# Reading a Strand Surface: What One RNA-Binding Protein Asks of a Minibinder

How does a small helical protein grip a surface that is greasy in one place and charged in the next? The target is an RNA-binding protein from Candidatus Woesearchaeota archaeon, possibly one domain of it. Its strands offer Phe12, Val48 and Phe94 alongside the basic Arg52 and Arg96. Nearby loops add Tyr14, Val43 and Tyr44, then an acidic run from Asp112 to Asp116. A binder must cover the greasy patches without stranding the charges. Structures and outcomes alike are computed here; nothing has been measured in a laboratory.

Target: MEKIRELRGEVFCYESEDLEKVKKAFELVFPKSTTKISSTQGVYGTKVIILRAKVPKKQLKEAVRNIIQKVQKDDMAKLLRSLKPRMDETGNLFLRFNKQTAFEKEKLVLADESEDTIQVVIAVKAYPASVENYIESVKNLISKPDLSLKYSKE

The starting binder has 89 residues. Helix 1 supplies most of its modelled contacts, helix 2 reaches the basic strands and the acidic loop, and helix 4 and the C-terminal tail touch the Val43 and Tyr44 loop.

Starting binder: PPSLAEAVNGALSVAQQIFVAAKEGRDVSEDLRNLRRMARRYRRRFPALARLIEELVAAVEAAEASGGSVEAVLRRFVREVQRRYGRRR

Predicted starting complex, target first:
């Protein structure tokens, strides 16, 4: 059963950072084709490059599977124990991953202690709608990814 | 555990996220929850930083309630952190 409604994310690249390294980190999570690049004046008054992605509906299953596969084993266990504080009332699961580890080790590590992060939102469906049922939907995606993410080969 | 420099950088990173969200008219409640978690975690080891973070959260909430400028609050926070810790971003 399809339970994923949306997958989106963002990451910042500061003037002192190598944009290609930040792109590589972001691409661990989001297909390059789904990424838009913009810039704004940051809080310091200097330029900040913003990488943002919103994954098209046809790519959602594969992109979420990719995330699940790349989360470190110990962090997946931690995530499963901590879904409720990361879930809102509309089924958005908020995740933050270490930017440097994504670039250097090609692994997704939860960054609860907050250094520079890749912010990821996985929106799920549940019927009837409730936080408890949203949490169950996420647990099903993680524990049975092949069944939950069955899709036609393309 | 994080060093003081790492903790300061983390707080500044979340401040930047709030600043950009405010510029775009987006919700900041998740970022405020992150700041509260940081303040609780740092209270024992870095009490001055934890207080600054708590003050930031209160100031953002006050600005939202009064229709004030969240961007201005974030600029003041970053200047204060730089003054105390000598950091730039």
């Amino acid at each position: 059963m399809e339970k994923i409604r949306e997958l989106r994310g963002e990451v910042f690249c500061y003037e002192s950072e190598d944009l290609e390294k930040v792109k590589k980190a972001f691409e661990l999570v989001f297909p390059k084709s789904t990424t838009k690049i913009s810039s704004t004046q940051g809080v310091y008054g200097t330029k900040v490059i913003i990488l943002r992605a919103k994954v098209p509906k046809k790519q959602l299953k594969e992109a979420v599977r990719n995330i699940i596969q790349k989360v470190q084993k110990d962090d997946m266990a931690k995530l499963l124990r901590s879904l409720k504080p990361r879930m809102d009332e509309t089924g958005n699961l908020f995740l933050r991953f270490n930017k440097q580890t994504a670039f250097e080790k090609e692994k997704l590590v939860l960054a609860d202690e907050s250094e520079d992060t890749i912010q990821v939102v996985i929106a799920v469906k549940a019927y009837p709608a409730s936080v408890e049922n949203y949490i169950e939907s996420v647990k099903n995606l993680i524990s049975k990814p092949d069944l939950s993410l069955k899709y036609s080969k393309e | 555990p994080p060093s003081l420099a790492e903790a300061v950088n983390g707080a500044l990173s979340v401040a930047q996220q709030i600043f950009v969200a405010a510029k775009e008219g987006r919700d900041v409640s998740e970022d405020l929850r992150n700041l509260r978690r940081m303040a609780r975690r740092y209270r024992r080891r870095f009490p001055a930083l934890a207080r600054l973070i708590e003050e930031l959260v209160a100031a953002v909430e006050a600005a939202e309630a009064s229709g004030g400028s969240v961007e201005a609050v974030l600029r003041r926070f970053v200047r204060e952190v730089q003054r105390r810790y000598g950091r730039r971003r």

Each mutant is compared with the template, the best design so far, and replaces it only if predicted to do better.

## 1. Met38Leu and Val78Phe

Q: Met38 sits on helix 2 and Val78 on helix 4. What happens when one greasy side chain is reshaped and the other becomes a larger aromatic?

A: The mutant is predicted to bind far more weakly, so the template stays. In the template, Val78 packs on target Val43 and Tyr44, while Met38 only grazes target Glu113. The model finds no reliable placement for the mutant, so there are no new contacts to compare. Phenylalanine may be too bulky for the space valine fills, though the two substitutions are not separated.

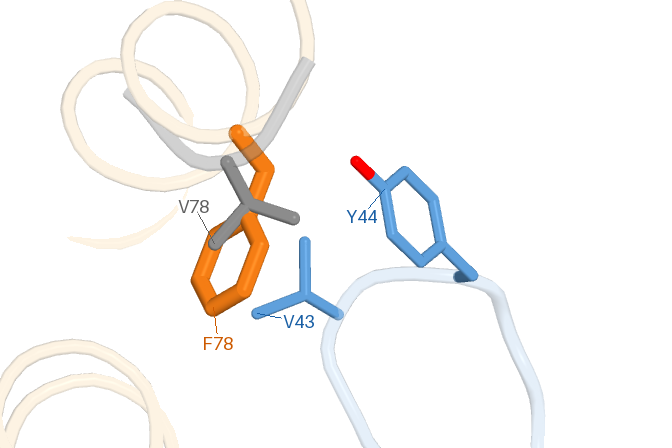
Close-up of Val78Phe, with the old side chain in gray, the new one in orange and target Val43 and Tyr44 in blue. Throughout, dashed lines are the polar contacts of just the one model drawn; the text follows the consensus of the predictions, so the two can differ.

## 2. Gln17Leu, Glu24Ser and Glu30Asn

Q: Gln17 and Glu24 are on helix 1, and Glu30 begins helix 2. Can this mutant do with less polarity and charge?

A: The calculation strongly disfavors it, and the template is kept. Leu17 still packs on target Phe12 but loses the hydrogen bonds Gln17 makes to target Arg96 and Thr117. Ser24 gives up the salt bridge to target Arg52, and Asn30 still packs on target Phe94. The likely cost is polar and charged partners left unanswered, but the share of each substitution is unknown.

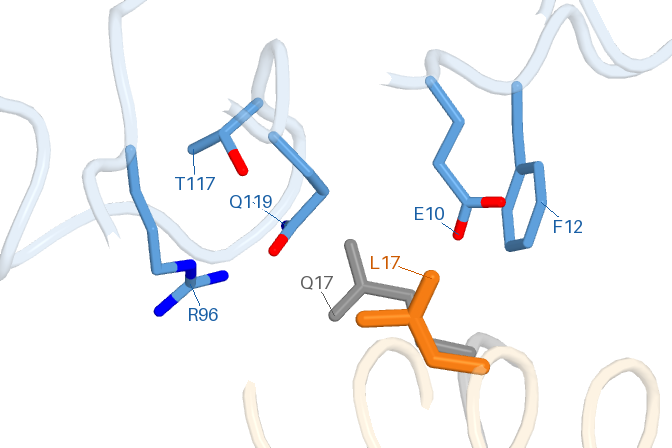
Close-up of Gln17Leu with target Glu10, Phe12, Arg96, Thr117 and Gln119.

## 3. Phe19Ile, Val20Thr and Glu30Asp

Q: Phe19 and Val20 are neighbors on helix 1, and Glu30 is on helix 2. Does the interface tolerate a lost aromatic ring, a more polar residue and a shorter acid?

A: This mutant is predicted to be very harmful, and the template does not change. Phe19 packs on target Gly42 and Val43, Val20 on target Phe12, and Glu30 on target Phe94. The model cannot place the mutant with confidence. Weaker greasy packing is a plausible cause, but the three substitutions cannot be told apart.

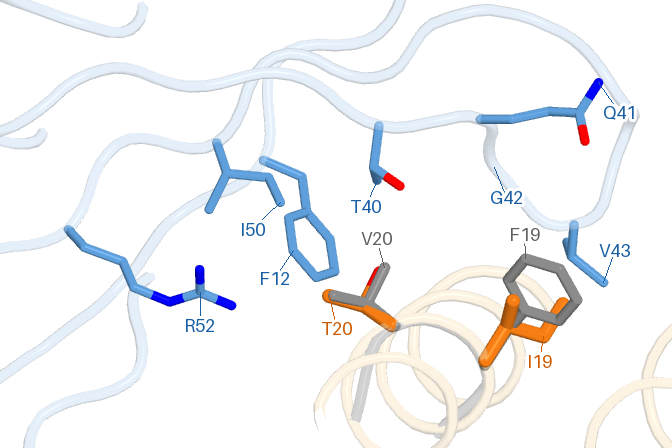
Close-up of Val20Thr and Phe19Ile, the variant laid onto the earlier design's pose, with target Phe12, Thr40, Gln41, Gly42, Val43, Ile50 and Arg52.

## 4. Gly10Gln and Leu12Val

Q: Both residues lie early in helix 1. Is it useful to give Gly10 a polar side chain while trimming Leu12?

A: The mutant is expected to hurt binding, so neither substitution is carried forward. Gly10 merely skims target Ser114 and Glu115, whereas Gln10 hydrogen-bonds to the backbone of target Asp112. Leu12 and Val12 both touch target Tyr44 only lightly. On contacts alone this looks like a gain, so the contacts do not explain the result.

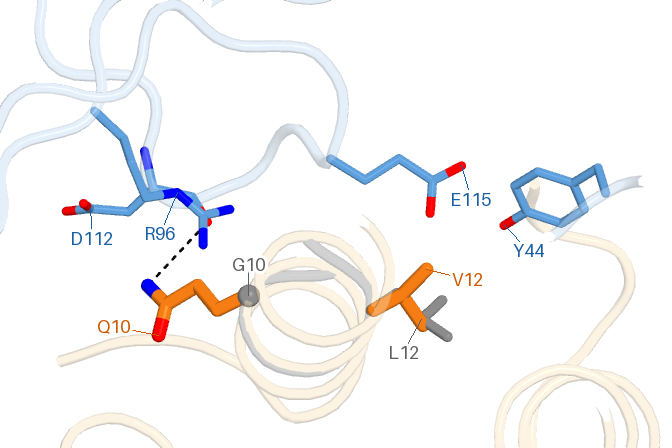
Close-up of Gly10Gln and Leu12Val, the old binder laid onto the new pose, with target Tyr44, Arg96, Asp112 and Glu115.

## 5. Glu6Asp and Gln17Phe

Q: Position 17 on helix 1 now receives an aromatic ring, while Glu6, near the start of that helix, becomes a shorter acid. Is the ring worth the lost polar group?

A: The calculation favors this mutant, which becomes the new template. Phe17 gives up the hydrogen bonds to target Arg96 and Thr117 but packs on target Glu10, Phe12 and Gln119. Asp6 now packs on target Glu113, and binder Arg33 on target Asp88, while Arg41 loses its salt bridge to Glu113. A broad ring against Phe12 probably helps, though Glu6Asp came with it.

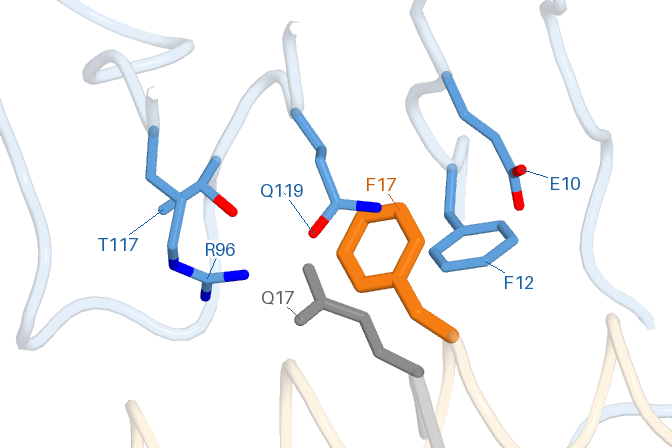
Close-up of Gln17Phe with target Glu10, Phe12, Arg96, Thr117 and Gln119.

## 6. Asp6His and Gly10Arg

Q: The target loop near these helix 1 positions is acidic. Should Asp6 give way to histidine, and Gly10 to a positive arginine?

A: The mutant is predicted to impair binding, and the template keeps Asp6 and Gly10. Yet the new side chains find partners: His6 hydrogen-bonds to the backbone of target Glu113, and Arg10 to that of Asp112 while packing on Glu113. Binder Asn9 and Ser13 also gain hydrogen bonds to target Glu115, and Tyr42 loses one to Glu113. The contact changes do not account for the loss.

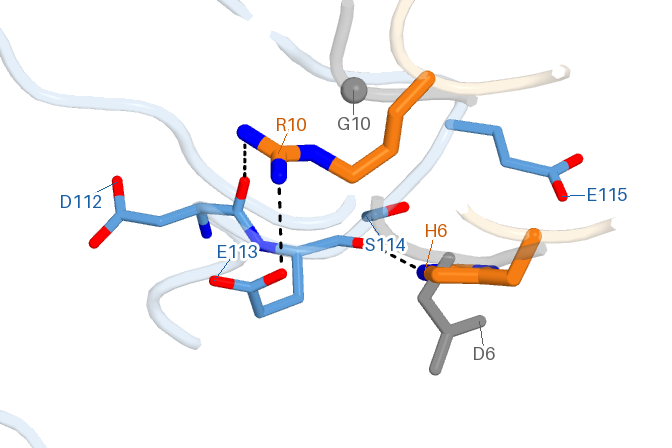
Close-up of Gly10Arg and Asp6His with target Asp112, Glu113, Ser114 and Glu115.

## 7. Ser13His and Gln16Glu

Q: Both positions are on helix 1. What do a histidine at 13 and a negative charge at 16 bring?

A: The mutant is predicted to bind more tightly and becomes the template. Glu16 keeps its hydrogen bond to the backbone of target Val43 and its packing on Phe12, Gly42 and Val43, adding Tyr14. His13 trades Ser13's hydrogen bonds to target Arg96 and Thr117 for one to Tyr14. The whole pose shifts, and binder Glu30 now forms a salt bridge with target Arg96. That new charge pair may contribute, but neither substitution can claim the gain alone.

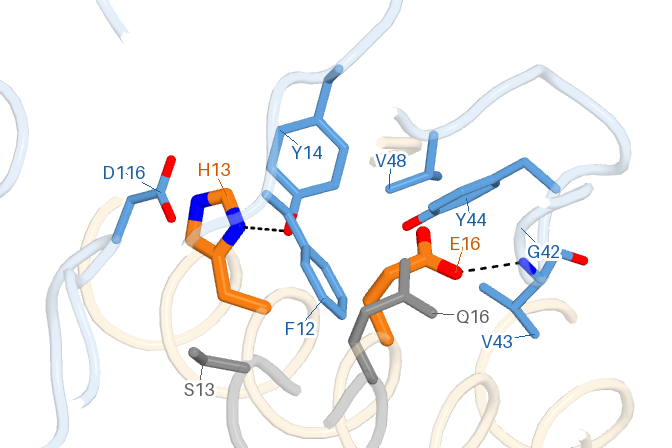
Close-up of Gln16Glu and Ser13His with target Phe12, Tyr14, Gly42, Val43, Tyr44, Val48 and Asp116.

## 8. Glu16Phe, Arg37Gln and Arg88Tyr

Q: Glu16 on helix 1 has greasy neighbors. Would phenylalanine suit them, with Arg37 on helix 2 and Arg88 in the tail also losing their charges?

A: This mutant is predicted to bind far more weakly, and the template stands. Glu16 both packs on the greasy loop and hydrogen-bonds to the backbone of target Val43; phenylalanine cannot make that bond. Arg37 sits near target Arg96, a like charge, and Arg88 just brushes target Tyr44. No dependable pose emerges, so the blame cannot be divided.

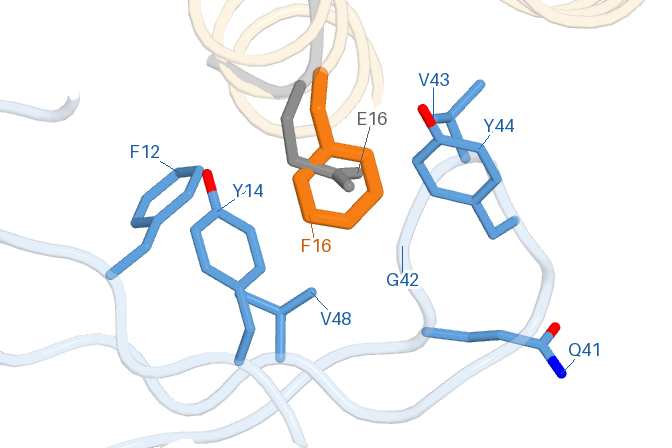
Close-up of Glu16Phe, the variant laid onto the earlier design's pose, with target Phe12, Tyr14, Gln41, Gly42, Val43, Tyr44 and Val48.

## 9. Asp6Gln, Glu16Leu and Arg89Leu

Q: What if position 16 takes a smaller greasy residue, while Asp6 on helix 1 and Arg89 in the tail lose their charges?

A: The calculation disfavors the mutant by a wide margin, so the template remains. Leu16 packs on target Phe12, Tyr14 and Val48 but loses the hydrogen bond to Val43's backbone and the packing on Gly42 and Val43. Leu89 moves from target Tyr44 to Tyr14, and position 6 has no steady contact either way. The lost polar contact at 16 is a likely cost, not an isolated one.

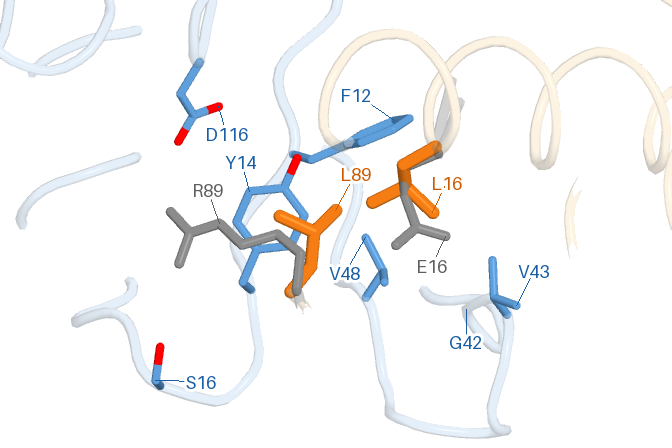
Close-up of Glu16Leu and Arg89Leu with target Phe12, Tyr14, Ser16, Gly42, Val43, Val48 and Asp116.

## 10. Glu30Val and Arg33Gln

Q: These helix 2 residues both carry charge. Can the interface spare it?

A: The mutant is predicted to be harmful, and both charged residues stay in the template. Val30 still packs on target Phe94 but loses Glu30's packing and salt bridge with target Arg96. Gln33 drops Arg33's faint touch on target Asp88 and Phe94, and binder Asn34 leaves Arg96 too. Valine has no charge to offer Arg96, which probably matters here.

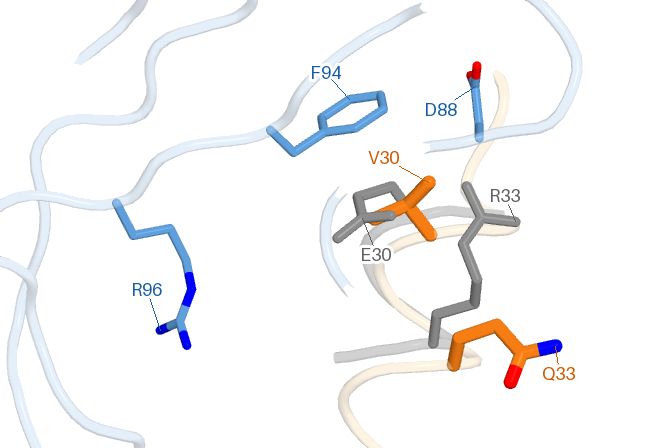
Close-up of Glu30Val and Arg33Gln with target Asp88, Phe94 and Arg96.

## 11. Pro2Arg, Glu16Tyr and Arg33Phe

Q: Tyrosine is aromatic but carries a hydroxyl. Does that suit position 16, with Pro2 in the N-terminal loop and Arg33 on helix 2 changed as well?

A: The mutant is expected to hurt badly, and the template is retained. The contacts at risk are Glu16's packing on the target loop and its hydrogen bond to Val43's backbone; Pro2 has no steady contact and Arg33 only a light one. The model does not settle on a pose. Tyrosine's bulk may be a poor fit, but three substitutions share the result.

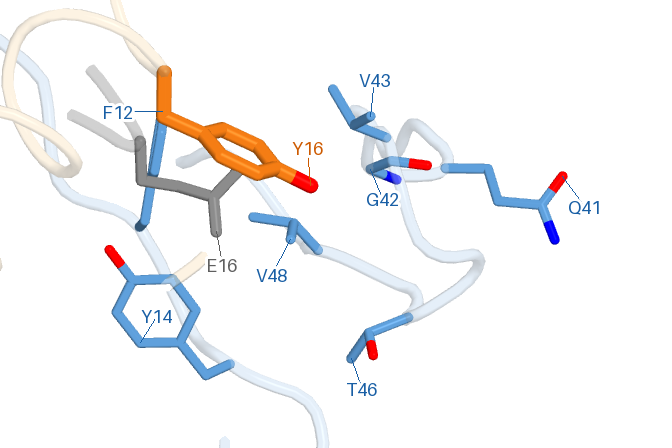
Close-up of Glu16Tyr with target Phe12, Tyr14, Gln41, Gly42, Val43, Thr46 and Val48.

## 12. Val20Arg, Glu30Phe and Arg89Ile

Q: Here a greasy helix 1 residue becomes charged, while charged residues on helix 2 and in the tail become greasy. How does the swap fare?

A: It is predicted to be very harmful, leaving the template as it was. Val20 packs on target Phe12 and Thr40, Glu30 pairs with target Arg96, and Arg89 packs on target Tyr44. No trustworthy pose is returned. Arginine puts a positive charge where valine meets Phe12, and phenylalanine removes the partner of Arg96; either could hurt.

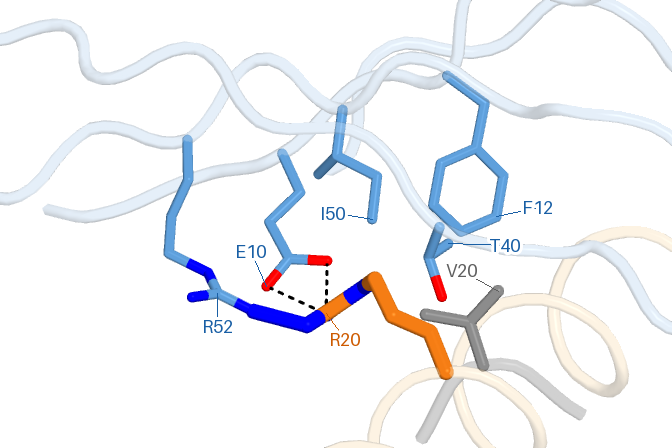
Close-up of Val20Arg with target Glu10, Phe12, Thr40, Ile50 and Arg52.

## 13. Met38Tyr and Arg89Phe

Q: Two aromatics arrive, one on helix 2 and one at the end of the tail. Do they add anything?

A: The mutant is predicted to be harmless but no real improvement, so the template is not replaced. Phe89 packs on target Tyr44 just as Arg89 does, and Tyr38 reaches target Glu115. Binder His13, Val14 and Asn34 also gain contacts with Glu115, while Phe17 loses target Glu10 and Glu30 loses its packing on target Arg96. Gains and losses may roughly cancel.

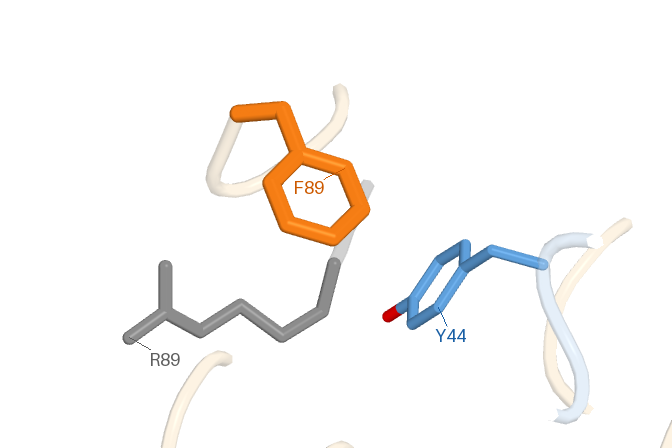
Close-up of Arg89Phe, the old binder laid onto the new pose, with target Tyr44.

## 14. Asn9Gly, His13Asp and Lys23Gln

Q: All three positions are on helix 1. Can an aspartate at 13 work so close to an acidic loop?

A: The calculation favors the mutant, and all three substitutions enter the template. Asp13 hydrogen-bonds to target Thr117 and to the backbones of Asp116 and Thr117, despite the like charge of Asp116. Gln23 keeps Lys23's hydrogen bonds to target Thr40 and to Gln41's backbone, and Gly9 lightly touches the acidic loop. Binder Arg89 gains a salt bridge to target Glu115, while Glu30 loses its own to Arg96. The new polar contacts plausibly outweigh that loss, but no single substitution is isolated.

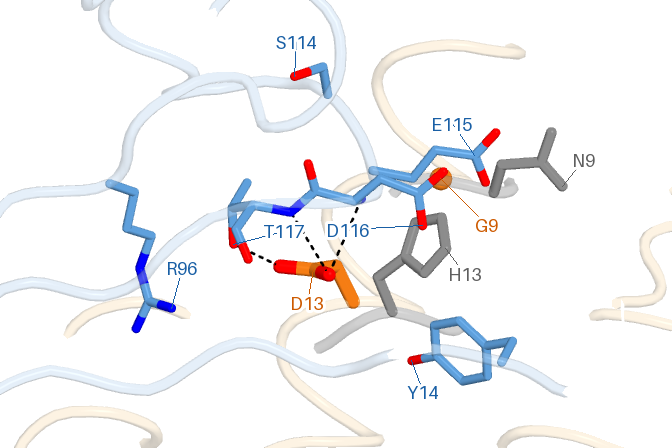
Close-up of His13Asp and Asn9Gly with target Tyr14, Arg96, Ser114, Glu115, Asp116 and Thr117.

## 15. Pro2Ser and Phe17Arg

Q: Phe17 on helix 1 packs beside an acid, target Glu10. Would arginine do better there, with Pro2 in the N-terminal loop becoming serine?

A: The mutant is predicted to bind far more weakly, and the template keeps both residues. Phe17 also packs on target Phe12 and Gln119, and Pro2 on target Glu113. The model offers no firm placement. Arginine lacks the greasy ring that faces Phe12, a probable cause that Pro2Ser leaves uncertain.

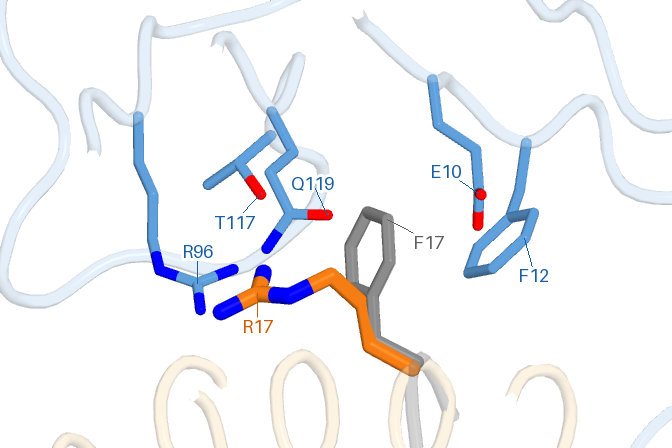
Close-up of Phe17Arg, the variant laid onto the earlier design's pose, with target Glu10, Phe12, Arg96, Thr117 and Gln119.

## 16. Phe17His, Val78Met and Arg87Val

Q: Histidine is aromatic yet more polar than phenylalanine. Is it enough at position 17, with Val78 on helix 4 and Arg87 in the tail altered too?

A: The mutant is predicted to impair binding severely, so the template holds. At stake are Phe17's packing on target Phe12, Val78's on target Val43 and Tyr44, and Arg87's salt bridge with target Glu115. Again the pose is unreliable. Valine certainly cannot replace that salt bridge, but the damage cannot be assigned to one position.

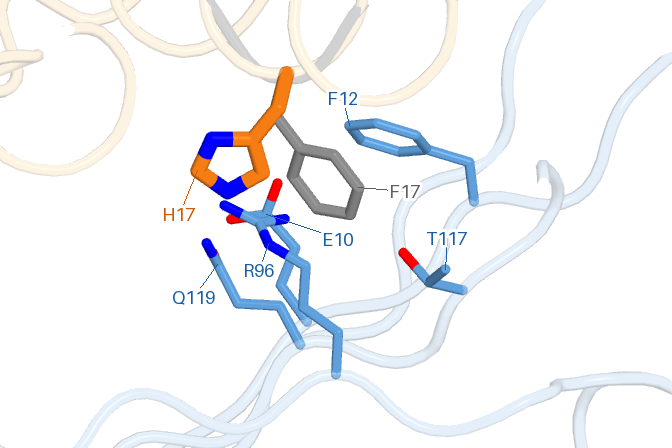
Close-up of Phe17His, the variant laid onto the earlier design's pose, with target Glu10, Phe12, Arg96, Thr117 and Gln119.

## 17. Leu12Ile, Glu24Asp and Arg37Tyr

Q: Two of these are gentle swaps on helix 1; the third replaces a helix 2 arginine with an aromatic. Is the mutant mild overall?

A: It is predicted to bind more weakly, and none of it is kept. Asp24 preserves the salt bridge to target Arg52, and Ile12 packs better on target Tyr44. Tyr37 still packs on target Pro85 but loses Arg37's hydrogen bond to that residue's backbone. This lost bond is one possible reason, set against several small gains elsewhere.

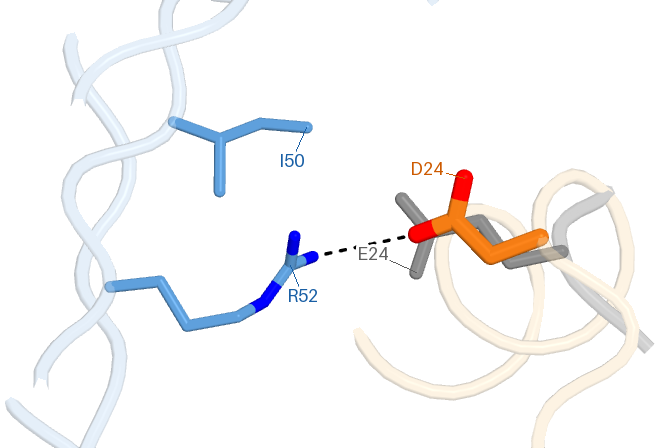
Close-up of Glu24Asp with target Ile50 and Arg52.

## 18. Gly9Ile and Phe17Arg

Q: Arginine returns at position 17, this time beside a bulkier, greasy residue at position 9 of helix 1. Does the new company change its fate?

A: No: the calculation strongly disfavors the mutant, and the template is unchanged. Gly9 only lightly touches target Ser114 and Glu115, while Phe17 packs on target Glu10, Phe12 and Gln119. No confident placement results. Arg17 has now fared badly with two different partners, which strengthens the suspicion against it without proving it.

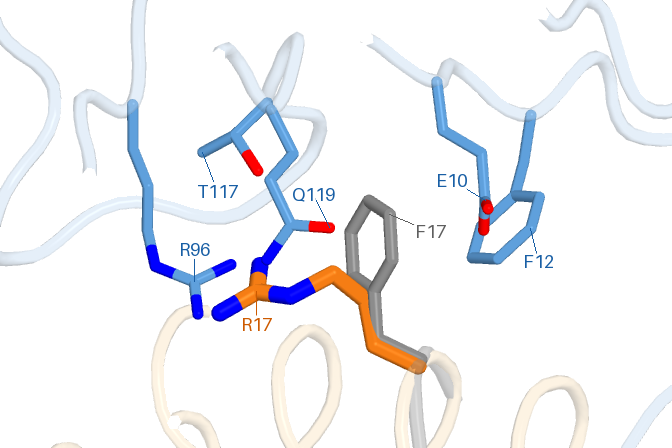
Close-up of Phe17Arg, the variant laid onto the earlier design's pose, with target Glu10, Phe12, Arg96, Thr117 and Gln119.

## The best design

The overall best is the mutant from trial 14, predicted to bind far more tightly than the starting binder. It differs by Glu6Asp, Asn9Gly, Ser13Asp, Gln16Glu, Gln17Phe and Lys23Gln.

Final binder: PPSLADAVGGALDVAEFIFVAAQEGRDVSEDLRNLRRMARRYRRRFPALARLIEELVAAVEAAEASGGSVEAVLRRFVREVQRRYGRRR

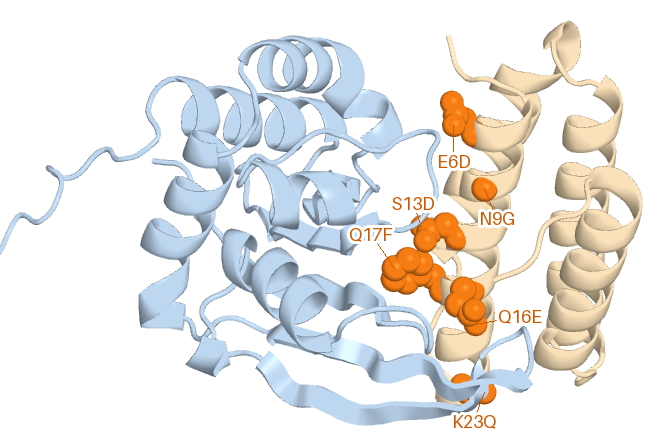
The whole final complex, with the target in pale blue, the binder in pale orange and the side chains that differ from the start as orange spheres.

## What this target wants from a binder

The predictions favor a helix 1 that mixes greasy and polar side chains. Position 17 favors phenylalanine against target Phe12; mutants with leucine, arginine or histidine there all do far worse, though always alongside other substitutions. Position 16 favors a side chain that can both pack on the Val43 loop and hydrogen-bond to its backbone. Glutamate does so, while mutants with phenylalanine, leucine or tyrosine fall far behind. Positions 19, 20 and 78 appear to need their present greasy residues, since every mutant that alters them loses heavily.

Charge matters around the edges. Glutamate at 24 answers target Arg52, and glutamate at 30 packs on Phe94; no replacement at either position appears in a winning mutant. At 13, aspartate can serve the acidic loop through hydrogen bonds, and the tail arginines at 87 and 89 can pair with Glu115. Position 89 may tolerate phenylalanine, but the mutants with leucine or isoleucine do badly.

What should a designer avoid? The predictions warn against greasy residues at 16, charge at 17 or 20, and side chains added at Gly10, where even new hydrogen bonds accompany weaker predicted binding. Most of these lessons come from combined substitutions, so they are best treated as strong hints to test one at a time.